The target was a cyanovirin-N domain-containing protein from the fungus Phanerochaete carnosa, possibly just one domain of it.

Target sequence: MSSTASGEIHTTGPASLEGNFTTDAGDPYVIDITTNDIVDAFKCDSATLTYDKLSDMTGRVTITGNVGADVHINCDRDGAVAVITGTVTTAVDPPDTIMGSGRWALRSGAKVSGDH

The site lay across two stretches of its chain, one around G13 and P14, the other running from D37 through a loop into the strand bearing F42 and K43. The binder was a 119-residue nanobody, numbered here sequentially along the chain.

Starting nanobody: QVKLQESGGGLVQPGGSLRLSCASSVPLYSLLIAGWYRQAPGKQRELVAGIGDDGSTAYADSVKGRFTISRDDAKNTVFLQMNSLTTEDTAVYYCNAYLIIPDGLERYWGQGTQVTVSS

Predicted starting complex, target first:
């Protein structure tokens, strides 16, 4: 049984992406992705993150996927896979492969919990 | 409206160098990512090099070590320095820029400049 979070994902540089997702409980997760190869610029304003457990969005992950009219990204940590999907605002043509590494973080982590 | 104008293409012998320019009608800090694509006859368009607004760069494997992308904000111009050219680099080169706007992302293309590498 899987859960979903809503958010967006976009390129932040020629080999980097940032995704922001909020779970139904209101937890804000961020993933930063560094791709192995140059990636065409894109933005997906309404992305869905599909996961089994909240622990799927922790630590470093192996990134595989593709982008064209849609984006599809697997965030794999030792077989625990969270999947990002959505329709990109302006299609990437020709379609491209996304491969690399990513890192999850909870947006309101230690800074929010430790400060006033 | 963003307009991109390429220049610097031409005929060059193998082993030679060319420097392509892409002049932007708007300040470069308004662009999220700028890049160069190329398309040879009968082939798919290929993303060759990109540069972000923070100065970060990335290159296709086919050009790493030979091509360098850079930007000059004072001139509103993105450059592609191409060294050690081979016949495989023969293509029309297109400048591309990507801007995040409130209603989405806008991509802008130049008209292209021909690079021909032949003996």
């Amino acid at each position: 049984m899987s859960s979903t979070a809503s958010g967006e994902i976009h390129t932040t540089g020629p080999a980097s992406l940032e995704g922001n997702f909020t779970t139904d409980a209101g937890d804000p997760y961020v993933i930063d992705i560094t791709t192995n190869d140059i990636v065409d610029a894109f933005k997906c304003d309404s992305a869905t993150l599909t996961y089994d457990k909240l622990s799927d969005m922790t630590g470093r992950v192996t990134i595989t996927g593709n982008v064209g009219a849609d984006v599809h990204i697997n965030c794999d940590r030792d077989g625990a896979v969270a999947v990002i999907t959505g329709t990109v605002t302006t299609a990437v043509d020709p379609p491209d492969t996304i491969m690399g590494s990513g890192r999850w973080a909870l947006r309101s982590g230690a800074k929010v919990s430790g400060d006033h | 409206q963003v307009k991109l104008q390429e220049s610097g293409g031409g005929l060059v012998q193998p082993g030679g160098s060319l420097r392509l320019s892409c002049a932007s009608s708007v300040p470069l800090y308004s662009l999220l990512i700028a890049g160069w694509y190329r398309q040879a006859p009968g082939k798919q368009r290929e993303l060759v090099a990109g540069i972000g607004d923070d100065g970060s760069t990335a290159y296709a494997d086919s050009v790493k070590g030979r091509f360098t992308i850079s930007r000059d904000d004072a001139k509103n111009t993105v450059f592609l320095q191409m060294n050690s050219l081979t016949t495989e680099d023969t293509a029309v080169y297109y400048c591309n820029a990507y801007l995040i706007i409130p209603d989405g992302l806008e991509r802008y293309w130049g008209q292209g400049t021909q690079v021909t590498v032949s003996s």

The nanobody's CDR1 and CDR2 lay against the first stretch, its framework residues Y37 and L47 met the target's D40, and CDR3 covered the target's A41 to K43. All structures and binding outcomes here were computed, not measured. Each step made one or more swaps in the incumbent, the best design up to that point.

## Step 1: G52K

G52, in CDR2, only grazed the target's P14. The takeaway for G52K was that predicted binding deteriorated sharply. No reliable pose emerged, probably because a long, charged side chain could not fit where glycine had sat.

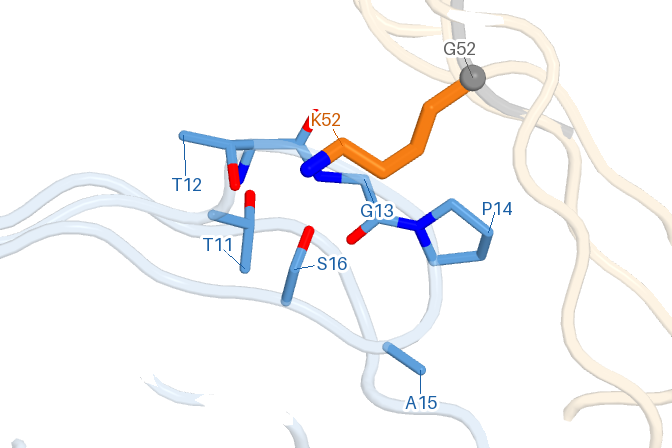
G52K laid onto the earlier pose near target T11 to S16, with the old side chain gray, the new one orange and target residues blue. Each close-up shows one of several predicted models, with close polar atoms joined by dashes; a bond that most other predictions lack is treated as absent in the text.

## Step 2: G50P+Y59F

In CDR2, G50 brushed the target's P14 and I38, and Y59 brushed I38. The bottom line on G50P+Y59F was much poorer predicted binding. The complex could not be placed with confidence. Proline, which restricts the backbone and removes an amide hydrogen, was the likelier culprit, though the swaps were not separated.

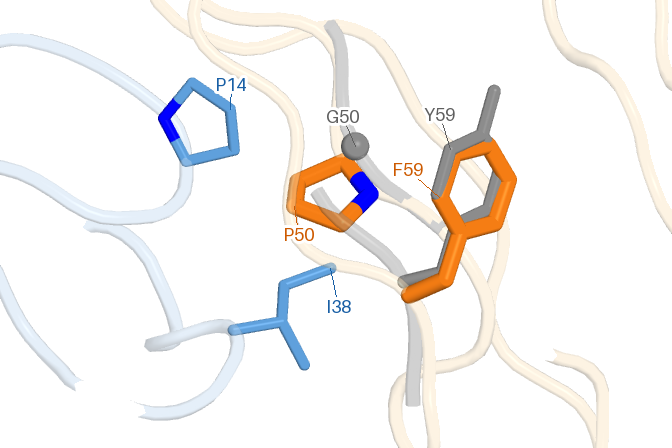
G50P+Y59F laid onto the earlier pose, with target P14 and I38.

## Step 3: L32F+Y98F+L105V

L32, in CDR1, barely reached the target's T11. In CDR3, Y98 hydrogen-bonded to the backbone of target A41 and packed against A41 and F42, while L105 rested on F42 and K43. With these swaps, predicted binding went far down. No convincing pose remained. The lost hydroxyl, the shorter valine or the bulkier residue 32 could each have contributed.

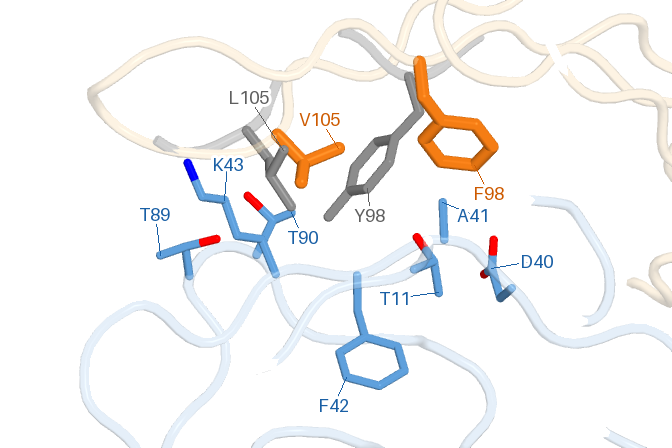
Y98F+L105V, with target residues including T11 and D40 to K43.

## Step 4: G52L+I101W

G52 lay at the edge of the target's P14, and I101, in CDR3, had no steady contact. The predicted affinity of G52L+I101W came out far behind the incumbent's. The docking was uncertain, as with lysine at 52, which suggested a lack of room there, although the tryptophan may have shared the blame.

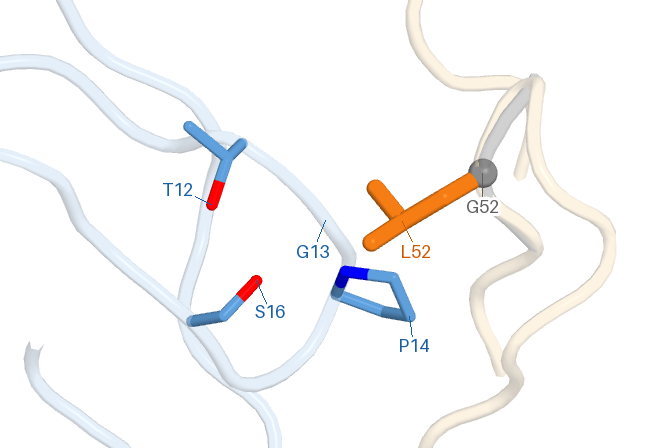
G52L laid onto the earlier pose, with target T12, G13, P14 and S16.

## Step 5: L32V+S56T

L32 lightly touched the target's T11, and S56, in CDR2, its P14. As modeled, L32V+S56T appeared to impair binding. V32 lost touch with the target, while T56 still grazed P14. Around the target's D40, the nanobody gained a hydrogen bond from Y98 but lost packing from Y37. These shifts did not clearly explain the decline.

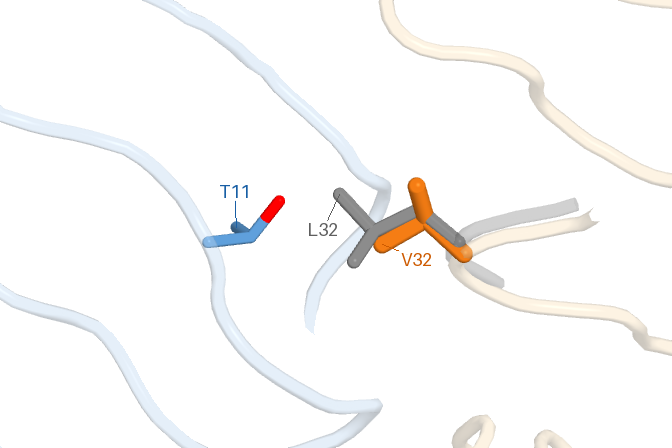
L32V, with target T11.

## Step 6: G50D

G50 sat just within reach of the target's P14 and I38. When G50D was tried, binding dropped steeply, per the model. No trustworthy pose was found. A carboxylate would be costly to bury against those nonpolar residues, and together with step 2 this suggested that the spot suited a small, flexible glycine.

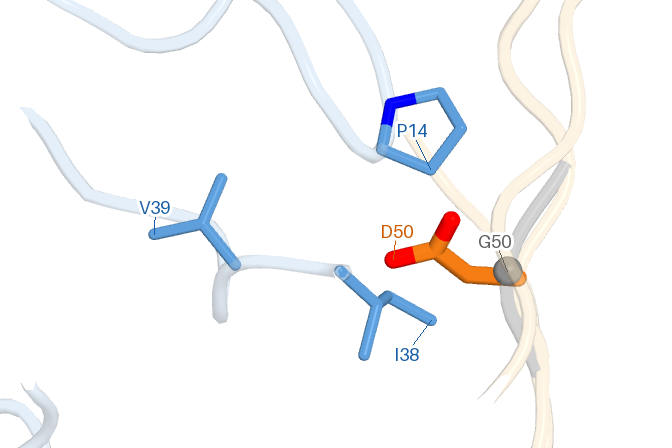
G50D laid onto the earlier pose, with target P14, I38 and V39.

## Step 7: I33E

I33, in CDR1, packed against the target's G13. For I33E, the takeaway was a severe deterioration in predicted binding. The nanobody had no well-defined placement. Glycine offers a flat patch of backbone, and covering it with a long, charged side chain probably cost hydration without supplying a partner for the charge.

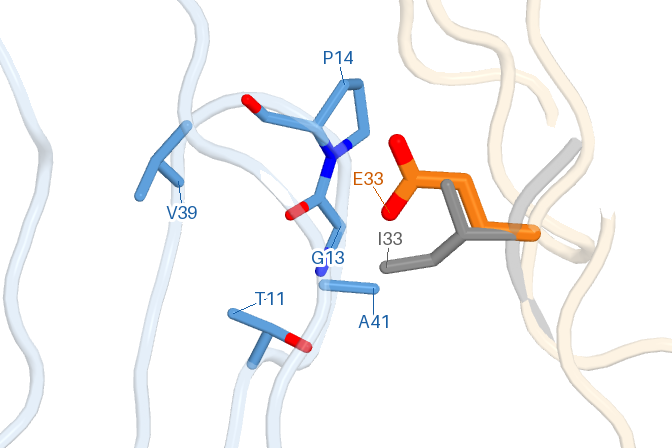
I33E laid onto the earlier pose, with target T11, G13, P14, V39 and A41.

## Step 8: I33Q+L105F+R107Y

I33 covered the target's G13, and L105 its F42 and K43. R107, in CDR3, formed a salt bridge with target D40 and a hydrogen bond to the A41 backbone. The bottom line here was far poorer predicted binding, with no dependable pose. A second polar residue at 33 fitted the idea of a nonpolar contact, but the two new aromatic rings confounded that reading.

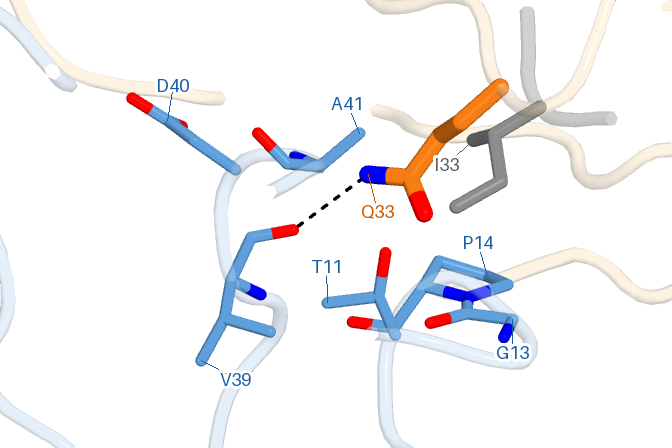
I33Q, with target T11, G13, P14 and V39 to A41.

## Step 9: D103L+R107Q

D103, in CDR3, made no lasting contact, whereas R107 held the target's D40 and A41. With D103L+R107Q, predicted binding went up. L103 just reached the target's D45, and Q107 made no steady contact, so the salt bridge was evidently dispensable. Removing a negative charge near D45 may have helped, though neither swap was tested alone. Both were carried forward.

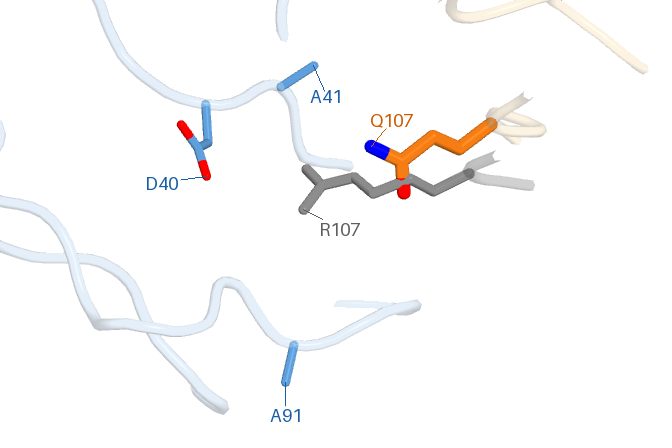
R107Q, with target D40, A41 and A91.

## Step 10: A58P+Y98F

A58, in CDR2, nestled against the target's P14 and I38, and Y98 now simply packed on A41. Set against the new incumbent, this variant came out far behind in predicted affinity. Its pose was unresolved. Proline may have distorted a close-fitting backbone, but Y98F had also been part of step 3, so either swap could have been responsible.

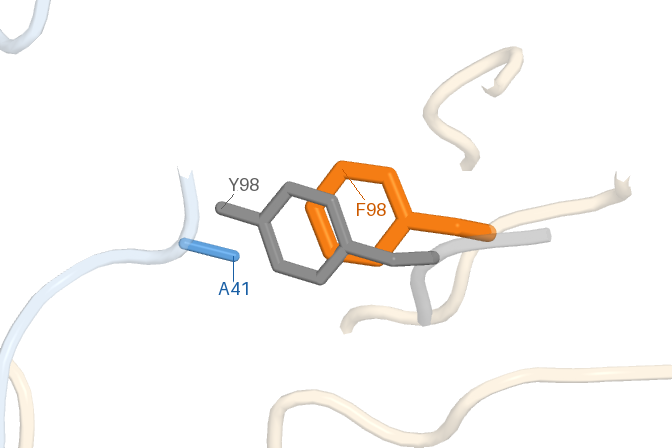
Y98F laid onto the earlier pose, with target A41.

## Step 11: I33V

In the incumbent, I33 lay across the target's T11, G13 and P14. Modeled on its own, I33V appeared to enhance binding greatly. V33 kept G13 and P14, while the nanobody's Y98 gained a hydrogen bond to T11 and its I100 packed against H10 and K43. Trimming one carbon probably let CDR3 settle closer while keeping a nonpolar contact at 33. This became the incumbent.

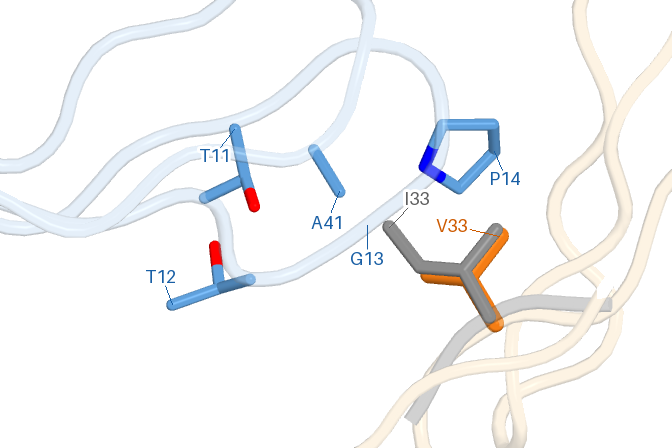
I33V, with target T11 to P14 and A41.

## Step 12: L32Y+L103D

L32 now rested on the target's T12, and L103 had no persistent contact. When L32Y+L103D was tried, modeled binding dropped heavily. No credible pose survived. Restoring aspartate may have brought back repulsion from the target's D45, or an aromatic ring at 32 may have been too large, as suspected in step 3.

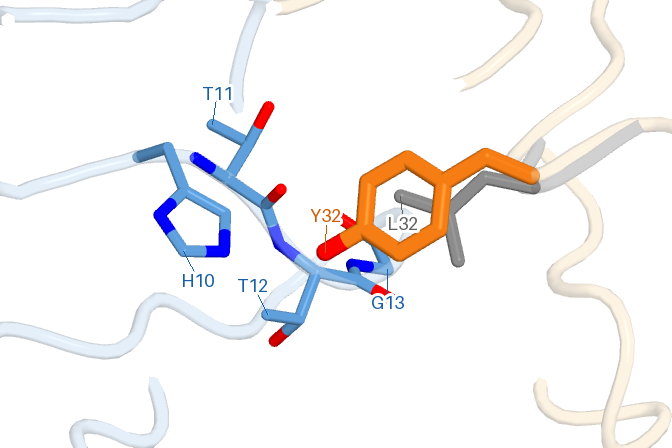
L32Y laid onto the earlier pose, with target H10 to G13.

## Step 13: V33A+Y59N+G104A

V33 packed on the target's G13 and P14, Y59 skimmed its I38, and G104, in CDR3, skimmed its K43. The takeaway was that predicted binding deteriorated badly. A33 barely reached G13, N59 and A104 kept their faint contacts, and the nanobody's Y98 gained a hydrogen bond to the G13 backbone. Alanine was plausibly too small to fill valine's space, though the other swaps could have mattered.

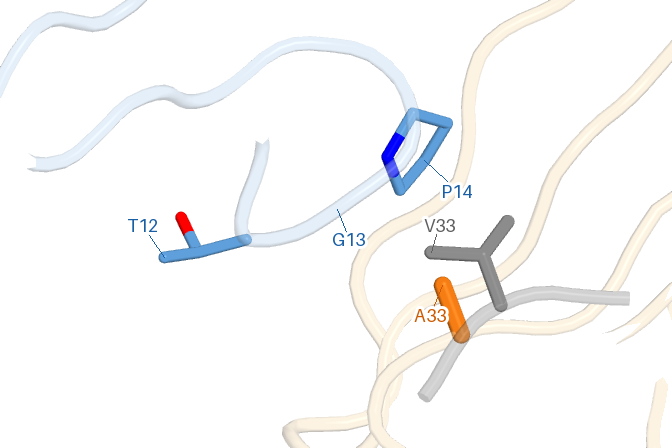
V33A, with target T12, G13 and P14.

## Step 14: G52L+T57V+A58T

G52 and T57 both grazed the target's P14, and A58 packed against P14 and I38. The bottom line on this trio was much weaker predicted binding. The model settled on no firm pose. Larger residues at 52 and 58 probably crowded the closely approaching CDR2, with the part played by T57V unknown.

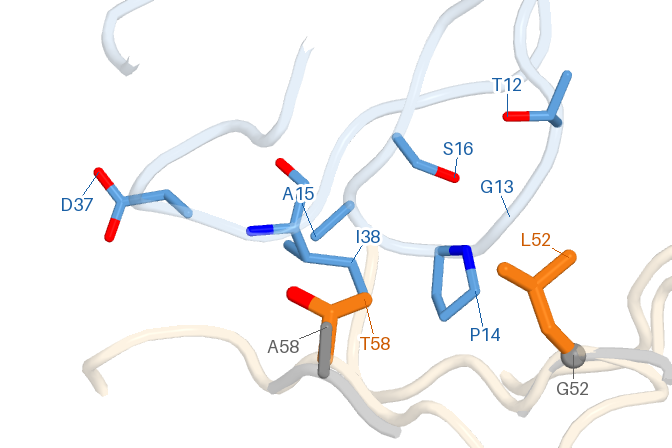
A58T+G52L laid onto the earlier pose, with target T12 to S16, D37 and I38.

## Step 15: A34V+P102R+E106D

Neither A34, in CDR1, nor P102 and E106, in CDR3, had a steady contact with the target. With these swaps, predicted binding went up. V34 and D106 still made none, but the backbone of R102 hydrogen-bonded to the target's K43. The nanobody's L103 also packed on target D45, and its G104 backbone hydrogen-bonded to that residue. Replacing proline may have freed the loop to make these contacts, though no swap was isolated. All three were carried forward.

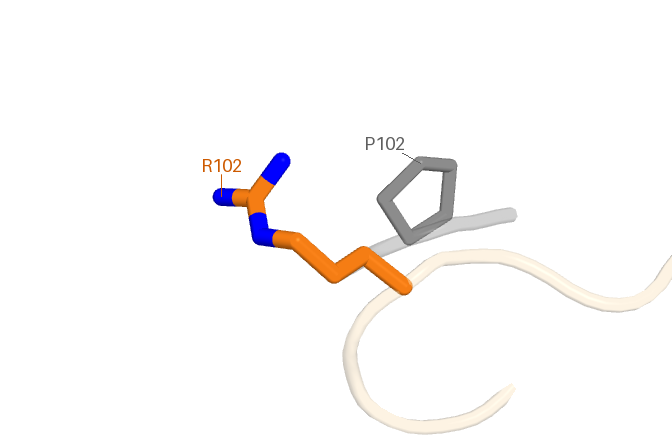
P102R, with no target residue close enough to be drawn.

## Step 16: L32N

L32 packed against the target's T12. The predicted affinity of L32N came out about even with that of the incumbent, which was retained. N32 had no steady contact, while the nanobody's I101 backbone gained a hydrogen bond to target K43. Either the T12 contact was worth little or the new bond offset its loss.

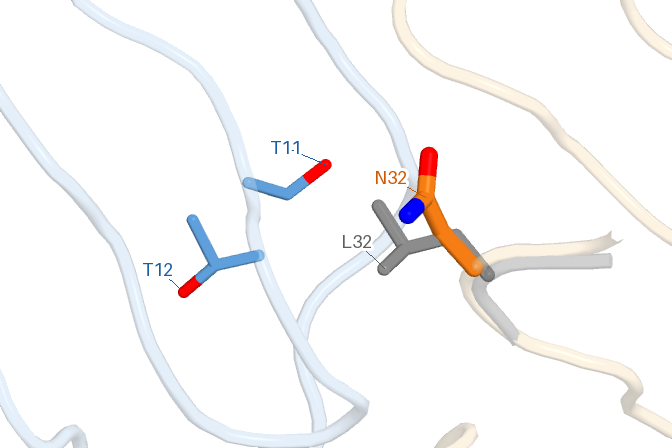
L32N, with target T11 and T12.

## Step 17: Y59K+I100R+L103F

Y59 brushed the target's I38, I100 packed on its H10 and K43, and L103 on its D45. In the model, this combination appeared to impair binding severely. No pose could be assigned with confidence. Arginine at 100 would have put a positive charge beside K43, a plausible cause, though not separable from the other swaps.

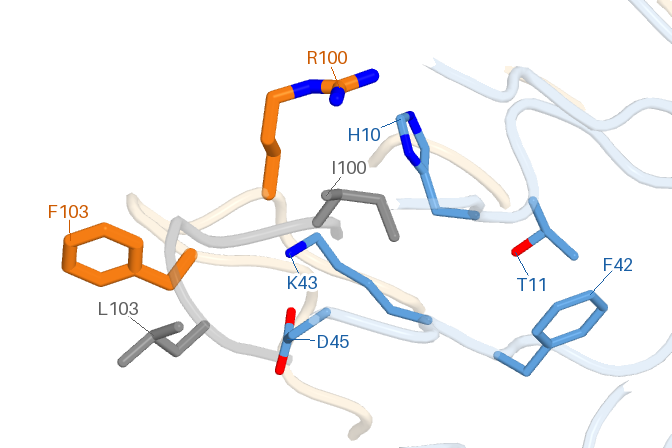
I100R+L103F laid onto the earlier pose, with target H10, T11, F42, K43 and D45.

## Step 18: Y98H+I100T+L105Y

Y98 hydrogen-bonded to the target's T11 and packed on A41, I100 lay against H10 and K43, and L105 against A41 and F42. When these swaps were tried, binding fell a long way, per the model. H98 kept only A41, and T100 lost contact. Y105 hydrogen-bonded to T11 and the F42 backbone and packed on F42 and K43, while the nanobody's I101 reached H10. However, the hydrogen bonds from Y37 to target D40 and from R102 to target K43 vanished, as did L103's packing on D45. The new contacts apparently could not repay those losses.

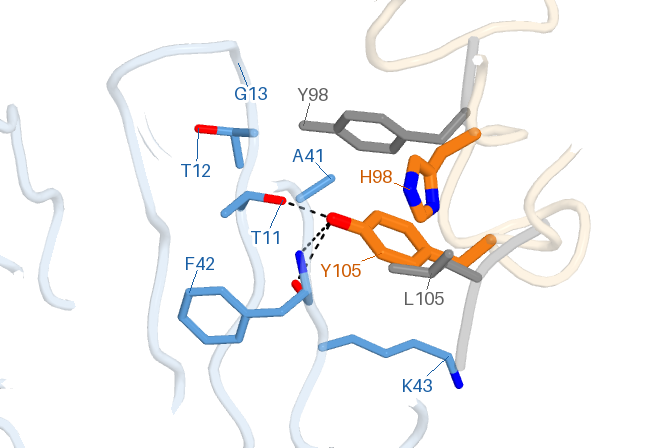
L105Y+Y98H, with target T11 to G13 and A41 to K43.

## Step 19: I51W

I51, in CDR2, made only slight contact with the target's P14. The takeaway for I51W was a large deterioration in predicted binding. No stable placement emerged. This position usually points into a nanobody's core, so tryptophan may have deformed CDR2.

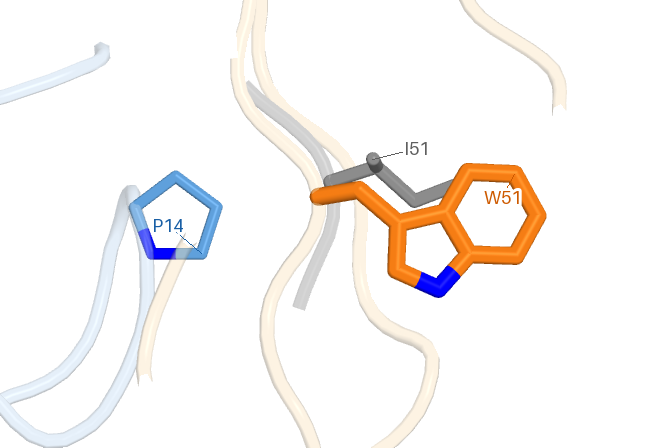
I51W laid onto the earlier pose, with target P14.

## The design and its target

The best design was the one from step 15, carrying I33V+A34V+P102R+D103L+E106D+R107Q. It had a confidently modeled interface and far better predicted binding than the start.

Final nanobody: QVKLQESGGGLVQPGGSLRLSCASSVPLYSLLVVGWYRQAPGKQRELVAGIGDDGSTAYADSVKGRFTISRDDAKNTVFLQMNSLTTEDTAVYYCNAYLIIRLGLDQYWGQGTQVTVSS

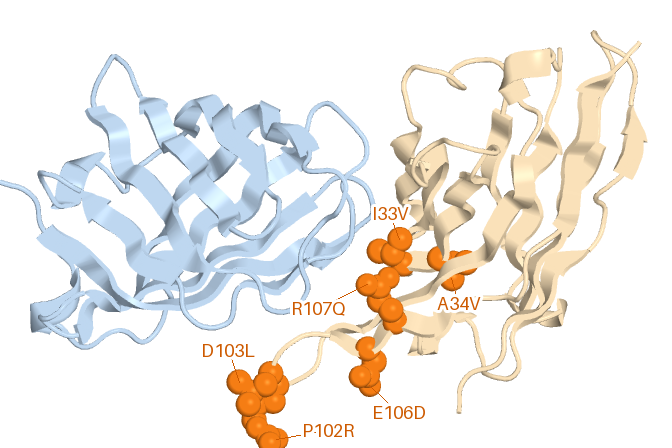
The final complex, with the target pale blue, the binder pale orange and side chains that differ from the start as orange spheres.

The predictions favored a close, largely nonpolar fit over the target's G13, P14 and I38. Valine at nanobody position 33 was the clearest preference: it beat isoleucine, glutamate fared badly, and so did combinations containing glutamine or alanine. Nearby, they favored leaving G50, I51, G52 and A58 alone, without added bulk, charge or proline.

Across the rest of the site, the favored design used the nanobody's Y37 and L47 against target D40, with Q44 on target P94. Y98 supplied a hydrogen bond to target T11 and a ring against A41. The aliphatic I100, L103 and L105 covered the target's H10 and K43, its D45, and its A41 and F42, respectively, while the backbone at 102 and 104 bonded to K43 and D45. These CDR3 preferences were less certain, since all came from combined swaps.

The predictions did not require the salt bridge from R107, and they tolerated asparagine at 32. They leaned against aromatic rings at 32, an acid at 103 and a positive charge at 100, though none of these was tested alone.